Mutating a nanobody against tRNA 2-thiouridine synthesizing protein A

The target is tRNA 2-thiouridine synthesizing protein A from Actinomycetes: MDAQVSPVVLDGGDRRCVVLLIELRKLIATLPPGALVHLIATDPAAPLDLPAWCHLTGHSYLGPVPGDRPTYAVEVTPDATPTDAKHPWRPTP

The starting binder is a nanobody, numbered sequentially along its chain: QVQLQESGGGLVQPGGSLRLSCAASGFTIYHSMMSWVRQAPGEGREWVSSIFVRHGVRYYADSVKGRFTIARDNVKNTLYLLMDSLKSDDTAVYYCARVNYYGLYDSWGQGTQVTVSS

Modelled complex:
Amino acid sequence: MDAQVSPVVLDGGDRRCVVLLIELRKLIATLPPGALVHLIATDPAAPLDLPAWCHLTGHSYLGPVPGDRPTYAVEVTPDATPTDAKHPWRPTP
Amino acid sequence: QVQLQESGGGLVQPGGSLRLSCAASGFTIYHSMMSWVRQAPGEGREWVSSIFVRHGVRYYADSVKGRFTIARDNVKNTLYLLMDSLKSDDTAVYYCARVNYYGLYDSWGQGTQVTVSS
């Protein structure tokens, strides 16, 4: 059987990474472990900030994926470290 | 040692079908994004299709959507490209490649020739 997981798309548009990470945090909070997020982001910092944010939180950065606009894959991991609702680089105890 | 070996190319008429295989050794494809990339004579390399093998999420270039299917067999550690409704502009050497998480191809096969001609 050739099962396929449907990725959840977050269209970040032209937003800067601070805003994108706030939105990504909010979306991930609604998703089960193992969910695949396709984040669309034109901010040139995205391919730097996303792996760093995934390292900070424990989510898995899977890298860029093919698409018409720059798109990056993140996999939701269980027991990741949460970040502040307004300060995505600040872990919360 | 990481190795990728393609096979299954050949000469087919327009409208024909082929199945390409890519046998992988030295790593498991299960944890990778794997890609097919082709190169026609006198042209640069053109991305064809990719798969996140574990998730089964598949991506296709617009030029091949609906005609090509990327697939895998995790037990045989083998990637496939099922090509239907072949056209003359599908003529190329087809390469299997592994994508690292920077989005770069870090391993390539030797390629297999596909020729679509009457």
């Amino acid at each position: 059987m050739d099962a396929q997981v449907s990725p959840v798309v977050l269209d970040g548009g032209d937003r800067r990474c601070v805003v994108l990470l706030i939105e990504l945090r909010k979306l991930i909070a609604t998703l089960p472990p193992g969910a695949l997020v396709h984040l669309i982001a034109t901010d040139p910092a995205a391919p730097l900030d996303l792996p760093a944010w995934c390292h900070l939180t424990g989510h898995s950065y899977l890298g860029p994926v093919p698409g018409d606009r720059p798109t990056y894959a993140v996999e939701v991991t269980p027991d990741a470290t949460p970040t502040d609702a307004k300060h995505p680089w600040r872990p919360t105890p | 040692q990481v190795q990728l070996q393609e096979s299954g190319g050949g000469l087919v008429q327009p409208g024909g079908s082929l199945r390409l295989s890519c046998a992988a050794s030295g790593f498991t494809i299960y944890h990778s994004m794997m890609s097919w990339v082709r190169q026609a004579p006198g042209e640069g390399r053109e991305w064809v299709s990719s798969i996140f093998v574990r998730h089964g999420v598949r991506y296709y270039a617009d030029s091949v959507k609906g005609r090509f299917t990327i697939a895998r067999d995790n037990v045989k550690n083998t990637l496939y490209l099922l090509m239907d409704s072949l056209k003359s502009d599908d003529t190329a050497v087809y390469y299997c490649a592994r994508v690292n998480y920077y989005g770069l191809y870090d391993s390539w096969g030797q390629g297999t020739q596909v020729t679509v001609s009457s």

All structures and binding outcomes described here are computed predictions, not measurements.

Q: The starting nanobody has no reliable pose on the target, so F52 in its CDR2 loop has no known contacts. What does F52S do?

A: It is predicted to impair binding. The variant also lacks a reliable pose, so contacts cannot explain the decline. The starting sequence remains the working design.

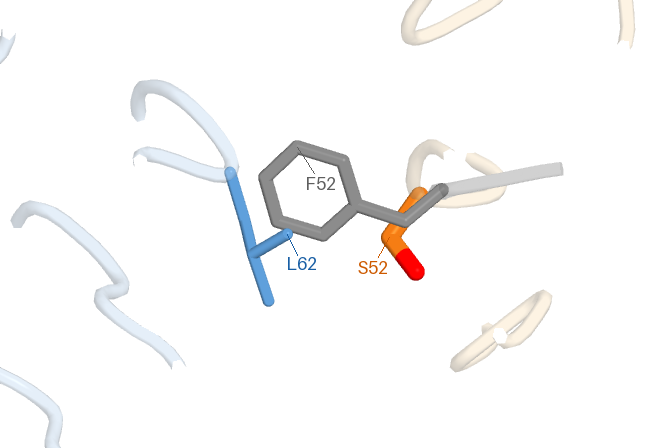
F52S near target L62, with the old binder laid onto the new pose; the old side chain is gray, the new one orange and the target blue. These views use one predicted model apiece and draw its polar contacts as dashes; only those that persist from model to model count as bonds in the text.

Q: The CDR3 tyrosines Y101 and Y102 likewise have no defined partners. How do Y101T and Y102A fare together?

A: The pair is predicted to improve binding greatly and is kept. A clear pose emerges, with T101 against target L62 and A102 grazing target P64. Removing bulk may let the loop settle, though this variant alone cannot show which mutation matters.

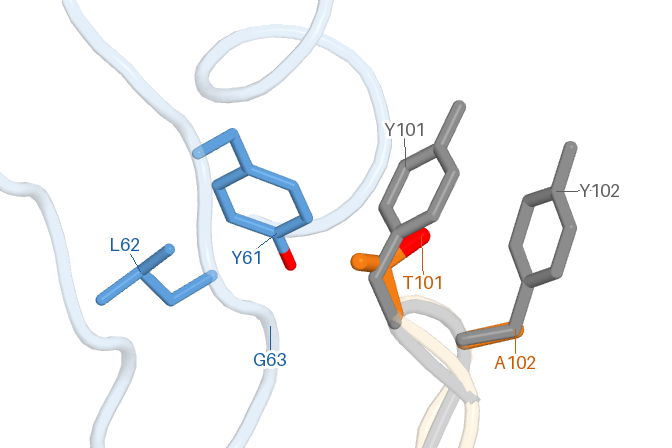
Y101T and Y102A beside target Y61, L62 and G63.

Q: Binder R54, in CDR2, forms a salt bridge with target E75. What follows from R54Y?

A: This mutation is predicted to be severely damaging and is dropped. No dependable pose remains, probably because neutral tyrosine cannot replace the charge pairing.

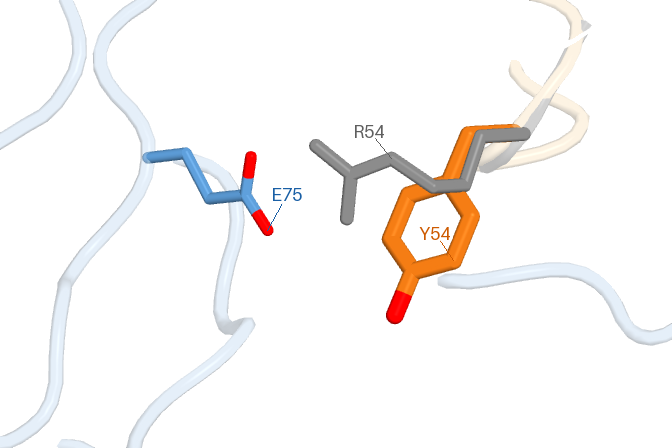
R54Y and target E75, with the variant laid onto the earlier design's pose.

Q: Binder F52 now rests against target L62, V65 and A73. What happens with F52V?

A: Valine is predicted to impair binding sharply, so F52 stays. The pose becomes uncertain, perhaps because this short, branched side chain cannot reach the hydrophobic patch.

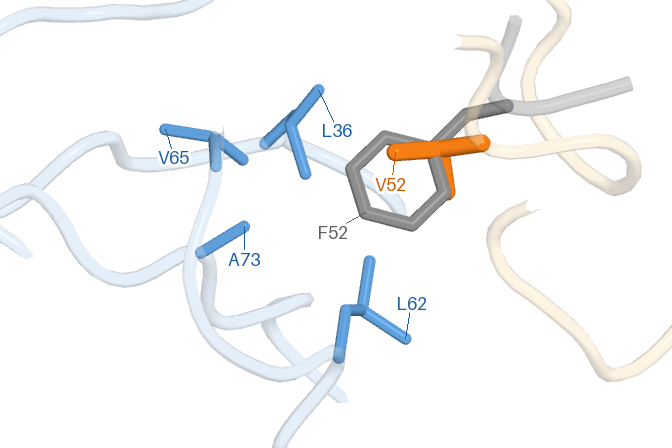
F52V among target L36, L62, V65 and A73.

Q: What if the same phenylalanine, on the same patch, undergoes F52L?

A: Leucine is predicted to be advantageous and joins the working design. It only brushes target L36, V65 and A73, while binder M33 gains packing against target V65 and P66, and binder V57 loses its contact with target L36. Leucine may offer reach that valine and serine lack, while letting neighbors approach more closely than phenylalanine does.

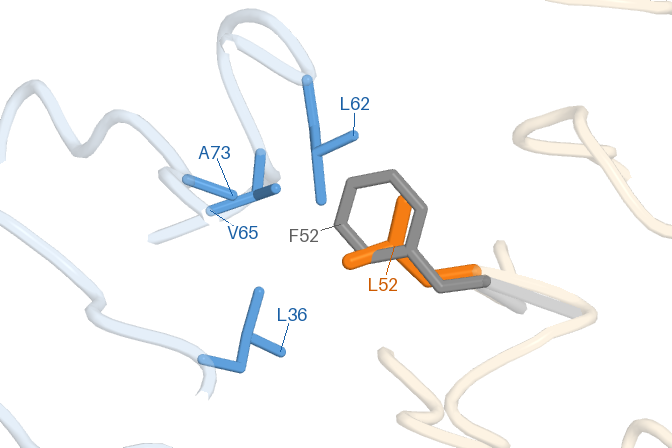
F52L among target L36, L62, V65 and A73.

Q: Binder M33, in CDR1, lies against target V65 and P66. What is the effect of M33Q?

A: It is predicted to improve binding and is carried forward. Q33 hydrogen-bonds to the backbone of target P64, while binder L52 and T101 gain packing against target V65 and Y61, respectively. A directional bond probably positions the binder more precisely than methionine can.

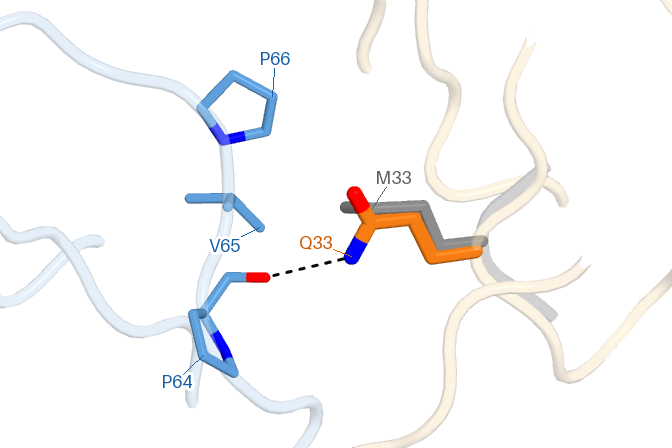
M33Q beside target P64, V65 and P66.

Q: Binder Q33 bonds to the target's P64 backbone, and binder T101 touches target Y61 and L62. What comes of combining Q33M with T101N?

A: The combination is predicted to be damaging and is set aside. M33 meets target V65 without the hydrogen bond, N101 retains only target Y61, and binder L52 loses its packing against target V65. Undoing M33Q could explain the decline, leaving asparagine's share unclear.

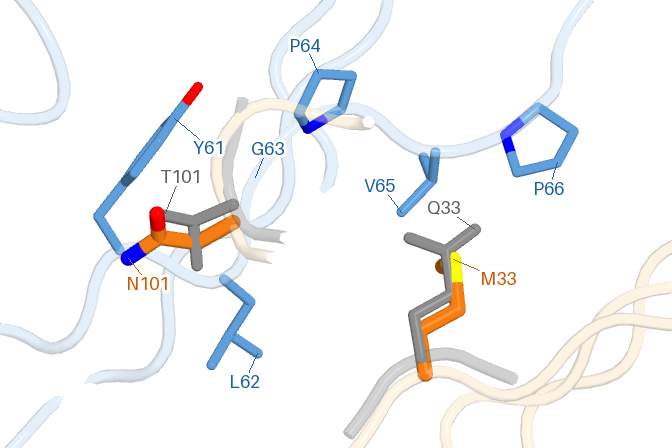
Q33M and T101N with target residues Y61 through P66.

Q: Binder T28, in CDR1, makes no lasting contact with the target. Does T28P matter?

A: Proline is predicted to be tolerated, with no real change, so T28 stays. It makes no lasting contact either, which suggests that this position lies outside the interface.

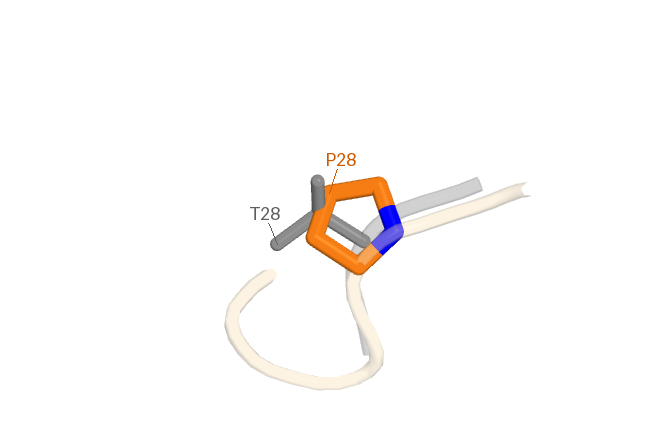
T28P, with no target residue close enough to draw.

Q: Binder A102 only grazes target P64. What does restoring tyrosine with A102Y do?

A: The reversal is predicted to leave binding about the same and is not adopted. Tyrosine also just skims P64. This points to Y101T as the likely source of the earlier CDR3 gain, although other positions have since changed.

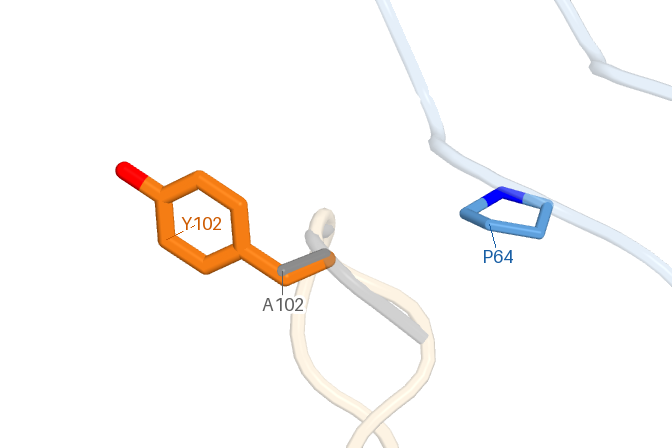
A102Y near target P64.

Q: In the binder's CDR2, R54 pairs with target E75 and R58 brushes target D2 and Q4, while L104 in CDR3 has no stable contact. How does a variant with R54K, R58S and L104E perform?

A: Together they are predicted to be advantageous, and all enter the working design. K54 preserves the salt bridge to E75, while S58 and E104 have no steady target partners. Lysine evidently supplies the charge that tyrosine lacks, but the contacts do not explain the gain or single out one mutation.

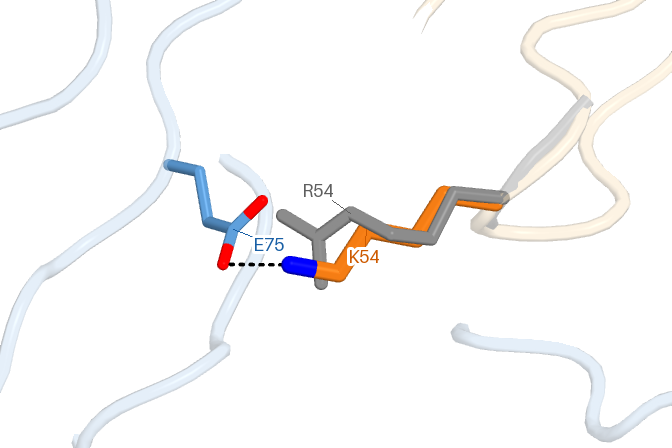
R54K opposite target E75.

Q: Binder Y59, in CDR2, hydrogen-bonds to target H38 and nestles against target H38, V65 and P66. What does Y59K bring?

A: It is predicted to impair binding heavily and is discarded. K59 touches target P66 and bonds to its backbone, but loses H38 and V65. A slender, flexible chain seems a poor substitute for the ring's broad surface.

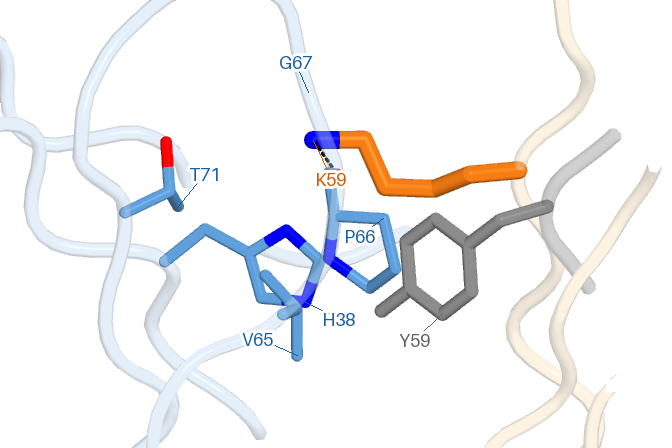
Y59K with target H38, V65, P66, G67 and T71.

Q: Binder Q33 still hydrogen-bonds to the backbone of target P64. How does Q33E turn out?

A: Glutamate is predicted to be highly damaging, so Q33 remains. E33 only skims target P64, V65 and P66, and binder S50 loses its packing against P66. The likely cause is that a carboxylate, unlike glutamine's amide, cannot donate a hydrogen bond to a backbone carbonyl.

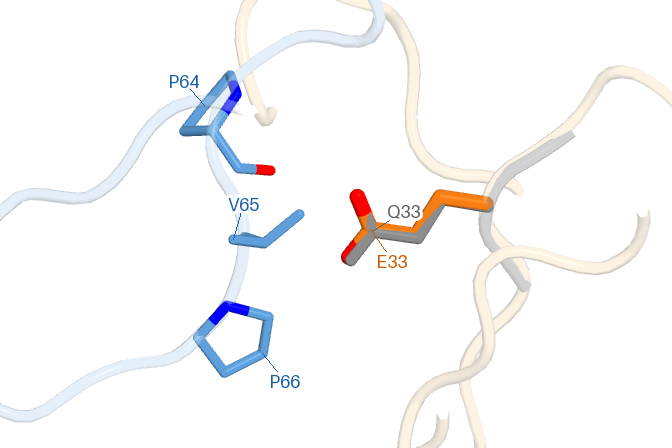
Q33E beside target P64, V65 and P66.

Q: Binder Y59 spans target H38, V65 and P66. What is the result of Y59T?

A: Threonine is predicted to impair binding severely and is rejected. The nanobody can no longer be placed with confidence. Threonine has a hydroxyl but, like lysine, lacks the ring that appears to fit this site.

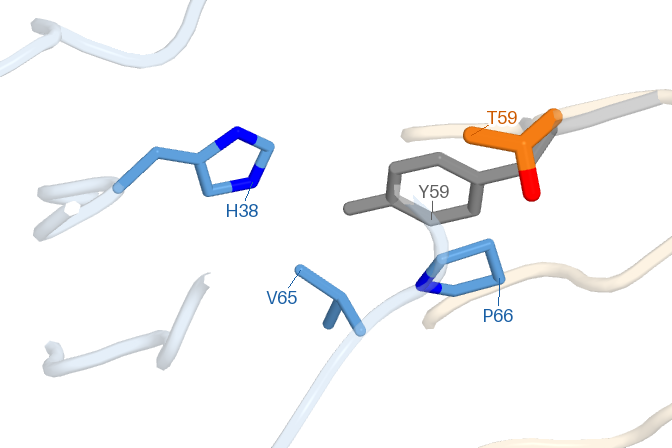
Y59T with target H38, V65 and P66, the variant laid onto the earlier design's pose.

Q: Binder A102 still lightly touches target P64. What does A102Y do now that the working design carries K54, S58 and E104?

A: Again it is predicted to be tolerated without benefit, and alanine stays. Y102 makes the same marginal contact, suggesting room for either size.

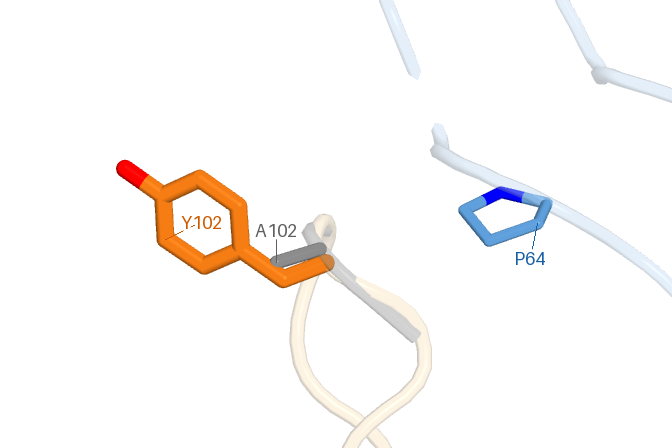
A102Y alongside target P64.

Q: Binder S50, in CDR2, sits against target P66, and binder T101 against target Y61 and L62. What about S50Y with T101V?

A: This variant is predicted to be damaging and is not kept. V101 retains both partners. Y50 still meets P66 and bonds to the backbone of target P64, while binder Q33 loses its own bond there. Tyrosine may displace glutamine, though neither mutation is tested alone.

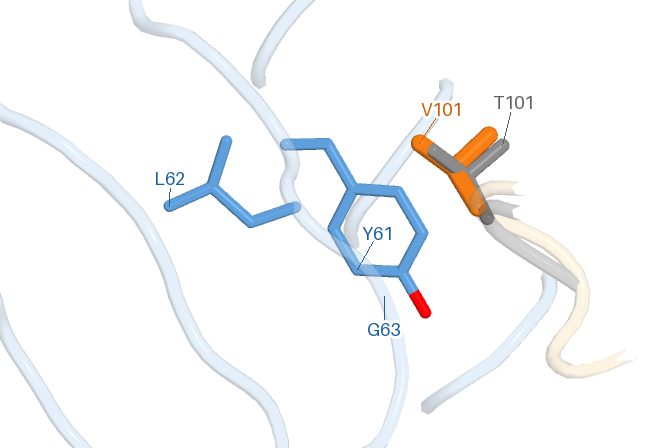
T101V beside target Y61, L62 and G63.

Q: In CDR2, binder H55 shares a backbone-to-backbone hydrogen bond with target V5, lies against target V5 and L36, and hydrogen-bonds to target E75. The backbone of binder G56 bonds to target Q4. What do H55F and G56Y do together?

A: They are predicted to be tolerated, with no net gain, so the working design stands. F55 keeps the V5 and L36 interactions and adds packing against target L62 and E75, while Y56 leans on target D2 and Q4. The extra packing may offset the lost hydrogen bonds to E75 and Q4.

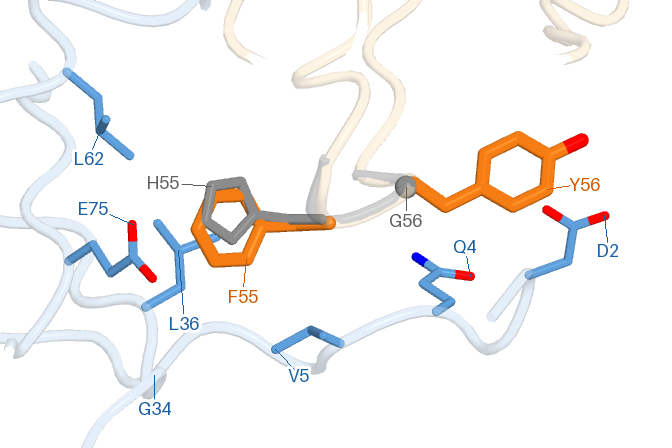
H55F and G56Y with target D2, Q4, V5, L36, L62 and E75.

The best design overall carries M33Q, F52L, R54K, R58S, Y101T, Y102A and L104E, which together are predicted to improve binding greatly and give a confidently modelled interface: QVQLQESGGGLVQPGGSLRLSCAASGFTIYHSQMSWVRQAPGEGREWVSSILVKHGVSYYADSVKGRFTIARDNVKNTLYLLMDSLKSDDTAVYYCARVNTAGEYDSWGQGTQVTVSS

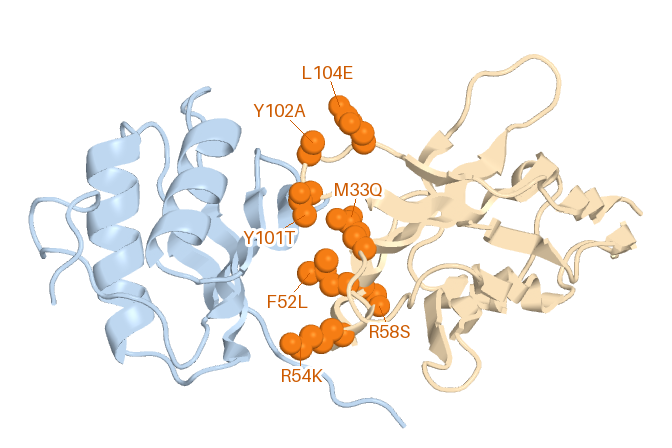
The final complex, with the target pale blue, the binder pale orange and side chains that differ from the start as orange spheres.

For this target, the predictions favor an interface built mainly on CDR2. Binder position 59 prefers tyrosine against target H38, V65 and P66, position 54 a positive charge facing target E75, and position 52 a medium-sized hydrophobic leucine against target L36 and V65. In the other loops, they favor a hydrogen-bond donor, glutamine, at 33 for the target's P64 backbone, and probably a compact residue such as threonine at 101 against target Y61 and L62.

Supporting contacts in the model come from binder W47 and S50 on target P66, binder H55, G56 and V57 around target Q4, V5 and L36, and framework R72 and N74 on target D2. Binder positions 28 and 102 accept the substitutions tried, as do 55 and 56 as a pair. The predictions argue against serine or valine at 52, tyrosine at 54, lysine or threonine at 59, a negative charge at 33 and, less certainly, a bulky ring at 50.